# Reading a nanobody interface on Hcp, one mutation at a time

The surface covered here is a patchwork: strand residues and the loop near the chain's end offer small nonpolar side chains, with acids, lysines and an asparagine scattered among them. It belongs to the type VI secretion protein Hcp from Bosea, whose relatives assemble into rings that stack into a tube. The binder is a nanobody. All the structures and binding outcomes below are computed, and none has been measured at the bench.

Target, Hcp: MAAEDIHLKLESPSVEGDSTVKGHEKELALQSWSFGANQTASMHEATGGGKGKSSFSDVQCFMRADTASVTLLQFLAKGTHIGKGTLIQRKAGDKPLDFVTLIMEEIIVSSVSLSGSGDEATVSFSLNFAKFEYKFAAQDAKGNKGKEPSFKYDIAKVDAA

Starting nanobody: QVQLAESGGGLVQAGGSLRLSCAASGRTSRLYAMGWFRQAPGKERDFVAGIRWFSGTTYYADSVKGRFTITRDNYKNTLYLQMDSLKPEDTAVYYCKGLVRSSGYQGTDDVWGQGTLVTVSS

Backbone model:
């Protein structure tokens, strides 16, 4: 079976889920994630040049409800700060590859939505963070891990006027 | 959402000390960082010192390193600036700044206090 898997580790304090996947024990096993950015620019400045500002969405996560759902709701209610979060997406196959890594720092849980039907429950949640690093690993012609460029950004630059 | 109020400014002789306070109120769980800026007459507002609110990592302008110390009390939501070995060049209005998480999006809203005057006489 060639299946992708997605794991999110939240630390300091931890949010423990029910994953039993080797190397990702007790992490949150996600069904999907999304993250985006945009830039706003103005072309109407008297001296030219825009006053555009980059904005980044919260990371949106979707998973089957597990024991982490209670912790996520508690952290939302209290405004608890989580020091670090690591999201890893792996492409399965003959040579498994962690092809997406998203590292987040200074995190709060910004939303939690619980849904149930019959004997199933799901949770959607979002993470707001102050700093992140996004990595993407290419796969080379032989199927091995190739280049892994990264992008780091600090949303909370404290020394800017 | 978040309101800032400075206190502790005043007149002091060169070589003296002052401690500034900045009380944060409102939705303070949304703070990323806080800092102090100062503006001398006829000049731009300059960075003095900053602190990441939860990690406690500190930053200082070169002109104040070794003389000023920034600290915070997360329980009281109060930022402090201990200013030692004051010089006439430190005379300025000191402003507290907060970087606040934007609602629903990753970004910051800057929040400023009213300022507190520090005068250092020779």
């Amino acid at each position: 079976m060639a299946a992708e898997d997605i794991h999110l580790k939240l630390e300091s304090p931890s949010v423990e889920g029910d994953s039993t996947v080797k190397g990702h024990e007790k992490e949150l096993a996600l069904q999907s994630w999304s993250f985006g950015a945009n830039q706003t620019a103005s072309m109407h400045e008297a001296t030219g040049g825009g006053k555009g500002k980059s904005s980044f969405s919260d990371v949106q996560c979707f998973m089957r409800a597990d024991t982490a759902s209670v912790t996520l709701l508690q952290f939302l209610a209290k405004g608890t700060h989580i020091g670090k979060g690591t999201l890893i997406q792996r492409k399965a196959g003959d040579k498994p590859l962690d092809f997406v890594t998203l590292i987040m720092e200074e995190i709060i849980v910004s939303s939690v939505s619980l849904s149930g039907s019959g004997d199933e429950a799901t949770v959607s949640f979002s993470l707001n963070f102050a700093k992140f690093e996004y990595k993407f690993a290419a796969q080379d012609a032989k199927g091995n891990k190739g280049k892994e460029p990264s992008f780091k950004y600090d949303i909370a630059k404290v020394d800017a006027a | 959402q978040v309101q800032l109020a400075e206190s502790g400014g005043g007149l002091v002789q060169a070589g003296g000390s002052l401690r500034l306070s900045c009380a944060a109120s409102g939705r303070t769980s949304r703070l990323y960082a806080m800092g102090w800026f100062r503006q001398a007459p006829g000049k731009e507002r300059d960075f003095v010192a900053g602190i990441r609110w939860f990690s406690g990592t500190t930053y200082y302008a070169d002109s104040v390193k070794g003389r000023f110390t920034i600290t915070r009390d997360n329980y009281k939501n109060t930022l402090y600036l201990q200013m030692d070995s004051l010089k006439p060049e430190d005379t300025a209005v000191y402003y507290c700044k907060g970087l606040v998480r934007s609602s629903g999006y990753q970004g910051t809203d800057d929040v400023w206090g009213q300022g507190t005057l520090v005068t250092v006489s020779s």

Residue numbers simply count along each chain, so they differ from the usual antibody schemes.

In the starting model, the nanobody's CDR1 residue Y32 reaches the target's N128, F129, A130 and A156. In CDR2, R52 sits between the acids E106 and D154, F54 lies against H81, and Y59 meets V158. CDR3 supplies R101, which bonds to H81 and N128 and rests on I108. Framework residues F37 and F47 cover the target's tail around D159 and A160. This design is the first reference.

## G107W and T108W

What happens when two neighbouring CDR3 residues, G107 and T108, both become tryptophan? The double mutant is a poorer predicted binder, so the reference stays. G107 has no lasting contact with the target, while T108 rests on I155. With both tryptophans in place, the model no longer settles on a reliable placement. Two bulky side chains may be too much for this spot, though the pair cannot show which one matters more.

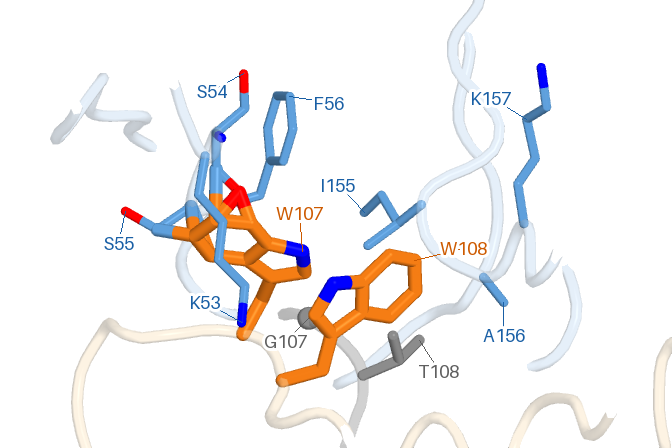
Close-up of G107W and T108W near the target's S55, F56, I155 and A156 (old side chains gray, new ones orange, target residues blue). The close-ups each come from a single predicted structure, whose polar contacts are dashed; the text goes by what most predictions agree on, which may be fewer bonds.

## L31P, R52G and K97E

Can the binder change L31 in CDR1 to proline, R52 in CDR2 to glycine and K97 in CDR3 to glutamate? Together, these mutations are predicted to destabilize the complex, and the reference is kept. L31 only grazes H81, but R52 forms salt bridges with E106 and D154, and the K97 side chain bonds to the backbone of A160. The mutant's pose is too uncertain to show what replaces them. With three changes at once, including two lost positive charges, the cause can't be assigned.

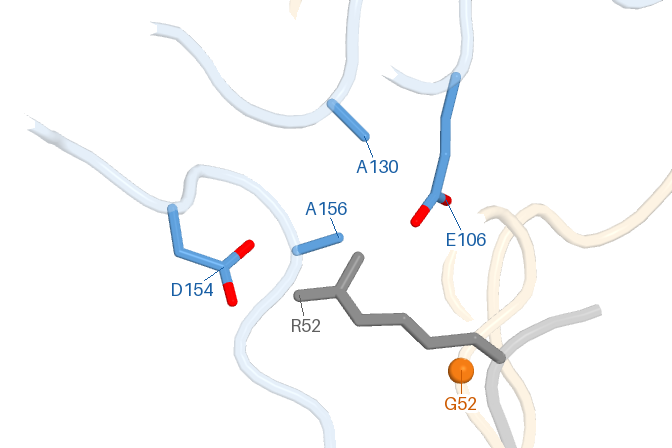
Close-up of R52G, laid onto the earlier design's pose, with the target's E106, D154 and A156.

## S102A and Y105F

Do two hydroxyls in CDR3 matter, at S102 and Y105? Removing both leaves predicted affinity essentially unchanged, and the reference carries on. S102 merely brushes N128, while A102 makes a backbone hydrogen bond to it. Y105 sits on S57; F105 spreads over G36, A37, N38 and S57, and its backbone bonds to S55. The extra contacts bring no predicted gain, and the model doesn't show why.

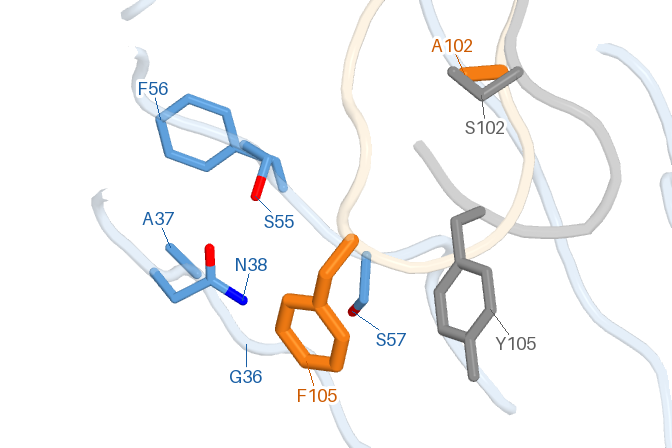
Close-up of S102A and Y105F, the old binder laid onto the new pose, with the target's G36, A37, N38 and S57.

## Y32F, F54I and S55A

What if Y32 in CDR1 becomes phenylalanine while, in CDR2, F54 becomes isoleucine and S55 becomes alanine? Predicted affinity falls, and the reference holds its place. Y32 bonds to N128 and to the backbone of F129, F54 packs against H81, and S55 only skims E106. None of the replacements has a dependable pose. Losing the aromatic ring beside H81 could contribute, but the three effects are not separated.

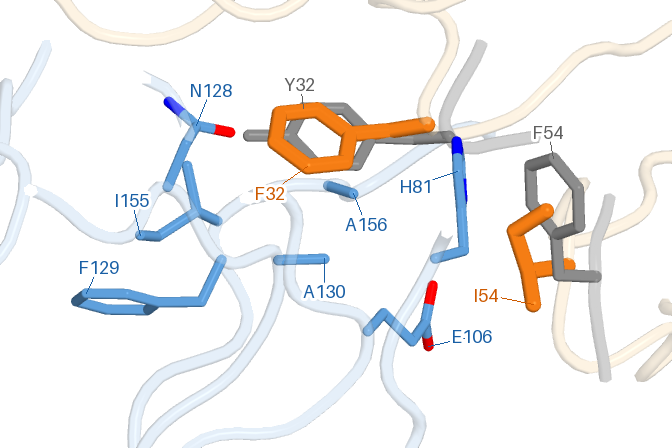
Close-up of Y32F and F54I, with the target's H81, N128, F129 and A156.

## F54G, Y59D and S102N

How does the interface respond to F54G and Y59D in CDR2 together with S102N in CDR3? This mutant is predicted to diminish binding, so it is set aside. F54 gives up its ring beside H81, Y59 its contact with V158, and S102 its light touch on N128, with no trustworthy pose to take their place. A charged aspartate is probably a poor match for nonpolar V158, yet the other two mutations may share the blame.

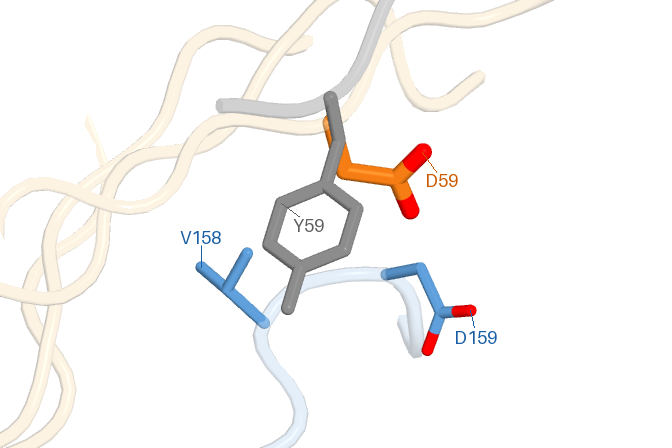
Close-up of Y59D, with the target's V158 and D159.

## Y32M, Y59N and Y105D

Can three tyrosines go at once, with Y32 becoming methionine, Y59 asparagine and Y105 aspartate? The triple mutant is a better predicted binder and becomes the new reference. M32 gives up the hydrogen bonds to N128 and F129 but still packs against A130 and A156. N59 now rests on K157, and its side chain bonds to the backbone of V158. D105 stays only loosely near S57. Elsewhere, the backbone of G107 gains a hydrogen bond to N128. Methionine's nonpolar side chain may suit the two alanines, although no single mutation can claim the gain.

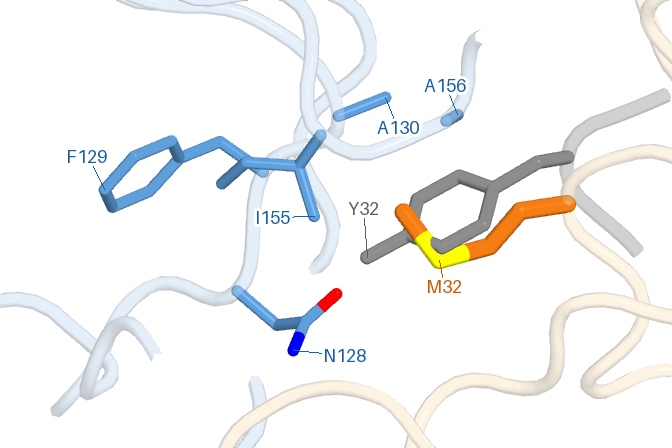
Close-up of Y32M, with the target's N128, F129, A130 and A156.

## N59Y and D105T

Does it matter if position 59 returns to tyrosine while D105 becomes threonine? Barely: predicted binding stays level, and the reference is unchanged. Y59 keeps both the contact with K157 and the side-chain bond to the backbone of V158, and adds packing on V158 itself. T105 pairs backbone to backbone with D58 and touches Q60. Position 59 can apparently use either side chain, perhaps because both are polar enough to keep that hydrogen bond.

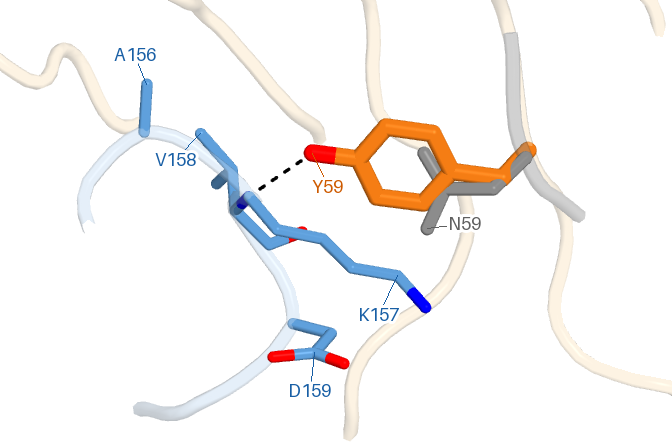
Close-up of N59Y, with the target's K157, V158 and D159.

## M34F, K97R and D110G

What do M34F, at the inner edge of CDR1, and the CDR3 mutations K97R and D110G do together? They are predicted to destabilize the complex, and the reference remains. F34, like M34, hardly reaches V158. R97 keeps the side-chain bond to the backbone of A160 and adds packing on A161, but its positive charge lies near the target's K53. D110 loses its salt bridge with K53, though neighbouring D109 forms one instead. Repulsion between R97 and K53 is one possible contributor among three changes.

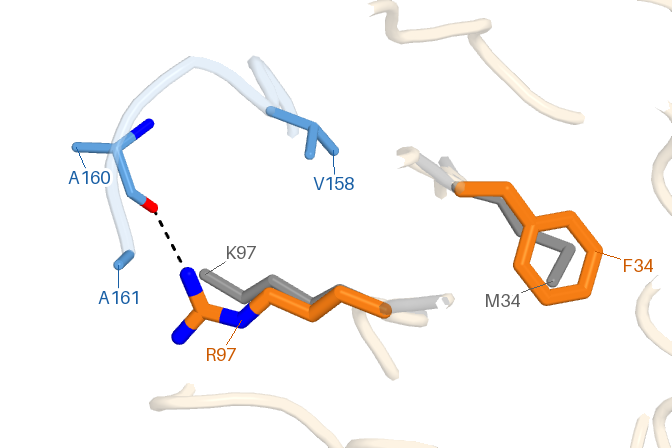
Close-up of M34F and K97R, with the target's V158, A160 and A161.

## R52E

What if the CDR2 arginine facing two target acids becomes an acid itself? R52E, tested alone, is predicted to boost binding by a wide margin, and it becomes the new reference. R52 has salt bridges with E106 and D154 and packs on E106 and A156. E52 sits uncomfortably close to those same acids, but it forms a salt bridge with K131 and keeps its hold on A156. M32 also gains contact with I155. The new pairing with K131 may help, but the contacts alone don't explain why it should outweigh two lost salt bridges.

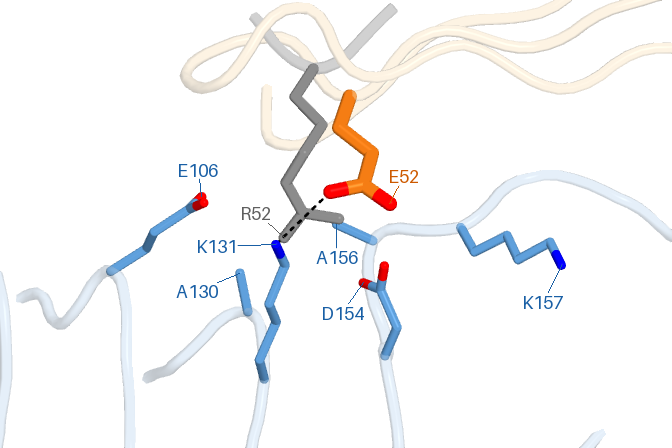
Close-up of R52E, with the target's E106, K131, D154 and A156.

## R101P

How much rests on R101 in CDR3? Replacing it with proline makes a far poorer predicted binder, so the reference stays. The R101 side chain bonds to N128 and to the backbone of E106, and packs on I108. Proline's side chain is short and nonpolar, so it cannot make those hydrogen bonds, which probably accounts for much of the loss. The model finds no dependable pose for P101.

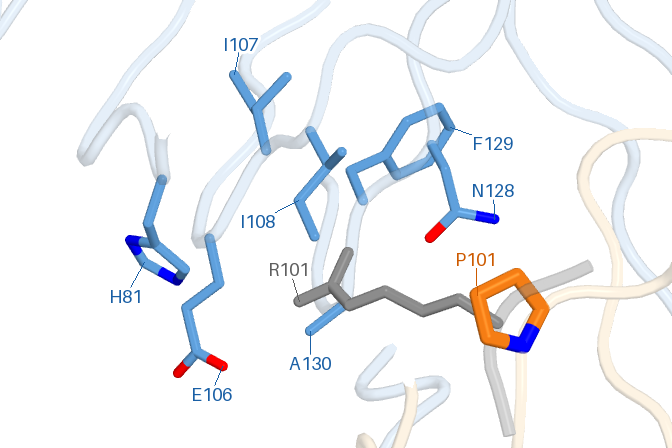
Close-up of R101P, laid onto the earlier design's pose, with the target's E106, I108 and N128.

## A33L

Is there room for a larger nonpolar side chain at A33 in CDR1? With A33L, predicted affinity drops sharply, and the mutation is not carried forward. A33 lies directly against A156, and the placement of L33 is unreliable. Leucine keeps the nonpolar character but adds bulk, so the likeliest problem is size.

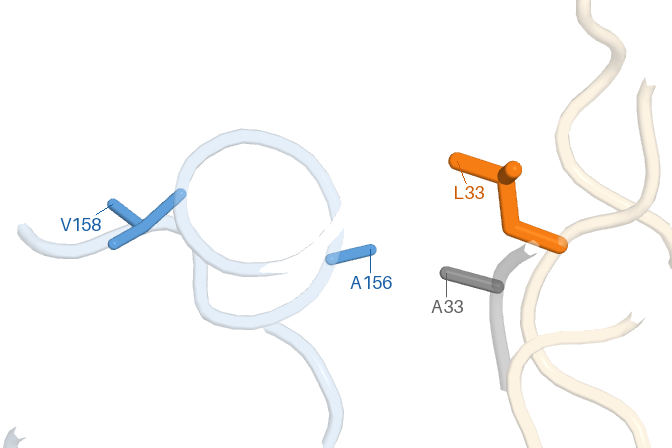
Close-up of A33L, with the target's A156 and V158.

## F54W

Does a larger aromatic ring serve F54 better? F54W is predicted to destabilize the complex strongly, and the reference is retained. Here the local contacts look intact, since W54 still packs on H81 and E106. The differences lie elsewhere: A33 trades A156 for V158, F37 loses V158, and E52 loses A156, while L99 gains K157. Perhaps the bulkier ring nudges the binder out of its preferred position.

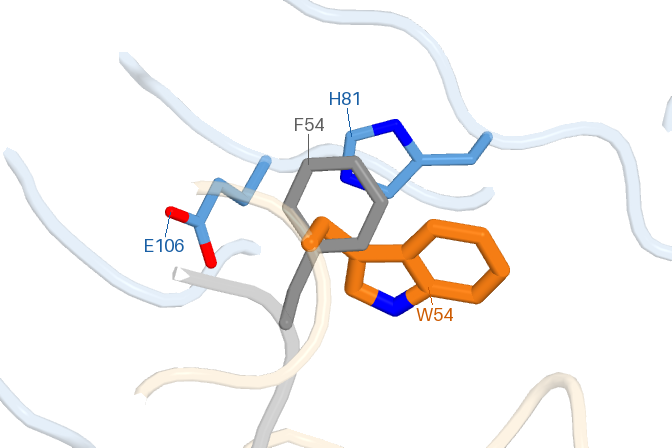
Close-up of F54W, with the target's H81 and E106.

## K97F and D105Q

Can CDR3 trade two charges for an aromatic ring and a neutral amide, through K97F and D105Q? The pair is predicted to stabilize the complex, and this mutant becomes the reference. K97 bonds to the backbone of A160 but sits near K53, another positive charge. F97 gives up that bond and packs on V158 instead. Q105 stays loosely placed near F56 and S57. F47 gains A160, while F37 lets go of A160 and A161. A nonpolar ring against V158, away from any charge clash, is a reasonable explanation, though D105Q may contribute.

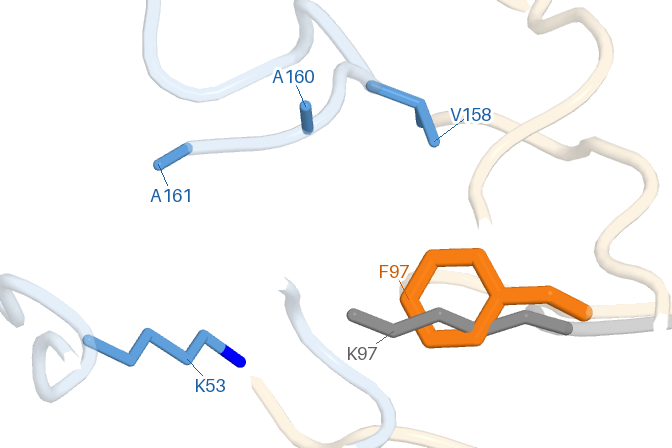
Close-up of K97F, with the target's K53, V158 and A160.

## G104R

Could an arginine at G104, near the tip of CDR3, find a partner? G104R makes no real difference to predicted binding, and the reference stands. G104 only skims S57 and D58, and R104 finds no steady contact at all, even with an acid nearby. Q105 picks up S111, and the backbone of G107 bonds to D58. A side chain that doesn't engage the target would be expected to change little.

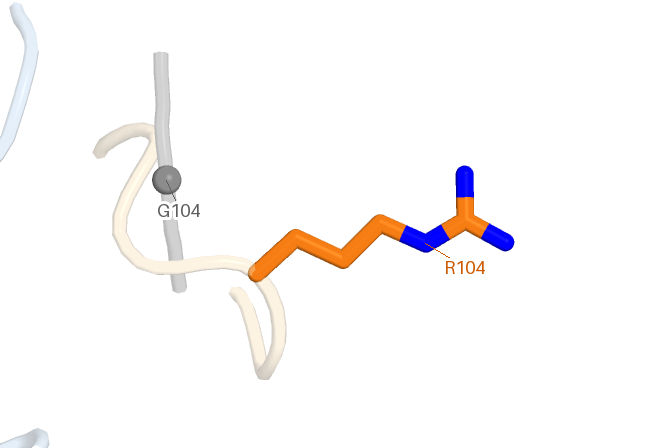
Close-up of G104R, where no target residue is close enough to be drawn.

## M34L

Does the shape of the nonpolar side chain at position 34 matter? Predicted affinity holds steady with M34L, so the reference is not replaced. Both residues only skim V158. E44 gains a side-chain bond to the backbone of G49, and F54 touches H81 again, without a predicted benefit. The two side chains are similar in size and polarity, which fits the flat result.

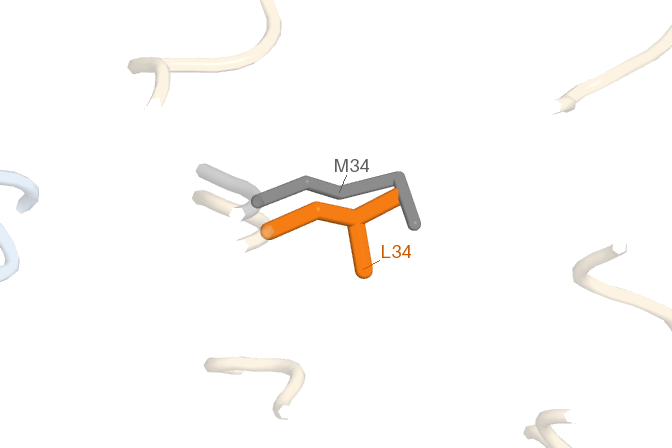
Close-up of M34L, where no target residue is close enough to be drawn.

## The design that comes out ahead

The best predicted binder is the K97F and D105Q mutant, which also carries Y32M, Y59N and R52E. It is predicted to bind far better than the starting nanobody, and its modelled interface is confident.

Final nanobody: QVQLAESGGGLVQAGGSLRLSCAASGRTSRLMAMGWFRQAPGKERDFVAGIEWFSGTTNYADSVKGRFTITRDNYKNTLYLQMDSLKPEDTAVYYCFGLVRSSGQQGTDDVWGQGTLVTVSS

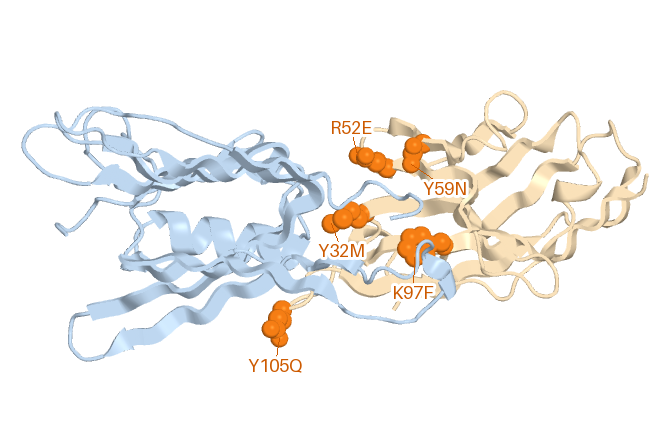
The whole final complex, with the target in pale blue, the binder in pale orange and the side chains that differ from the start as orange spheres.

## What this target wants from a binder

The predictions favor a binder that fits closely around the target's A156 and V158. Position 33 should stay small, since leucine alone is costly there. Position 32 appears to suit methionine, which lies against A130, I155 and A156, but that mutation was only tested in company. Phenylalanine at 97 looks promising against V158, while arginine and glutamate there appear only in weaker combinations.

Polar contacts need more care. R101 is the clearest one to keep, for its bonds to N128 and the backbone of E106. At position 52, glutamate is strongly preferred over arginine, so nearby target acids do not automatically call for a positive charge; K131 is within reach too. Position 59 accepts asparagine or tyrosine, but aspartate appears only in a losing combination. An acid at 110 can pair with K53, although its own value is not isolated.

At position 54, phenylalanine is the safest choice: tryptophan alone is predicted to be much worse, and isoleucine and glycine both occur in poorer mutants. Positions 34, 104 and 105 look more forgiving, at least for the milder changes. The main things to avoid are extra bulk at 33 or 54, paired tryptophans at 107 and 108, and the loss of R101.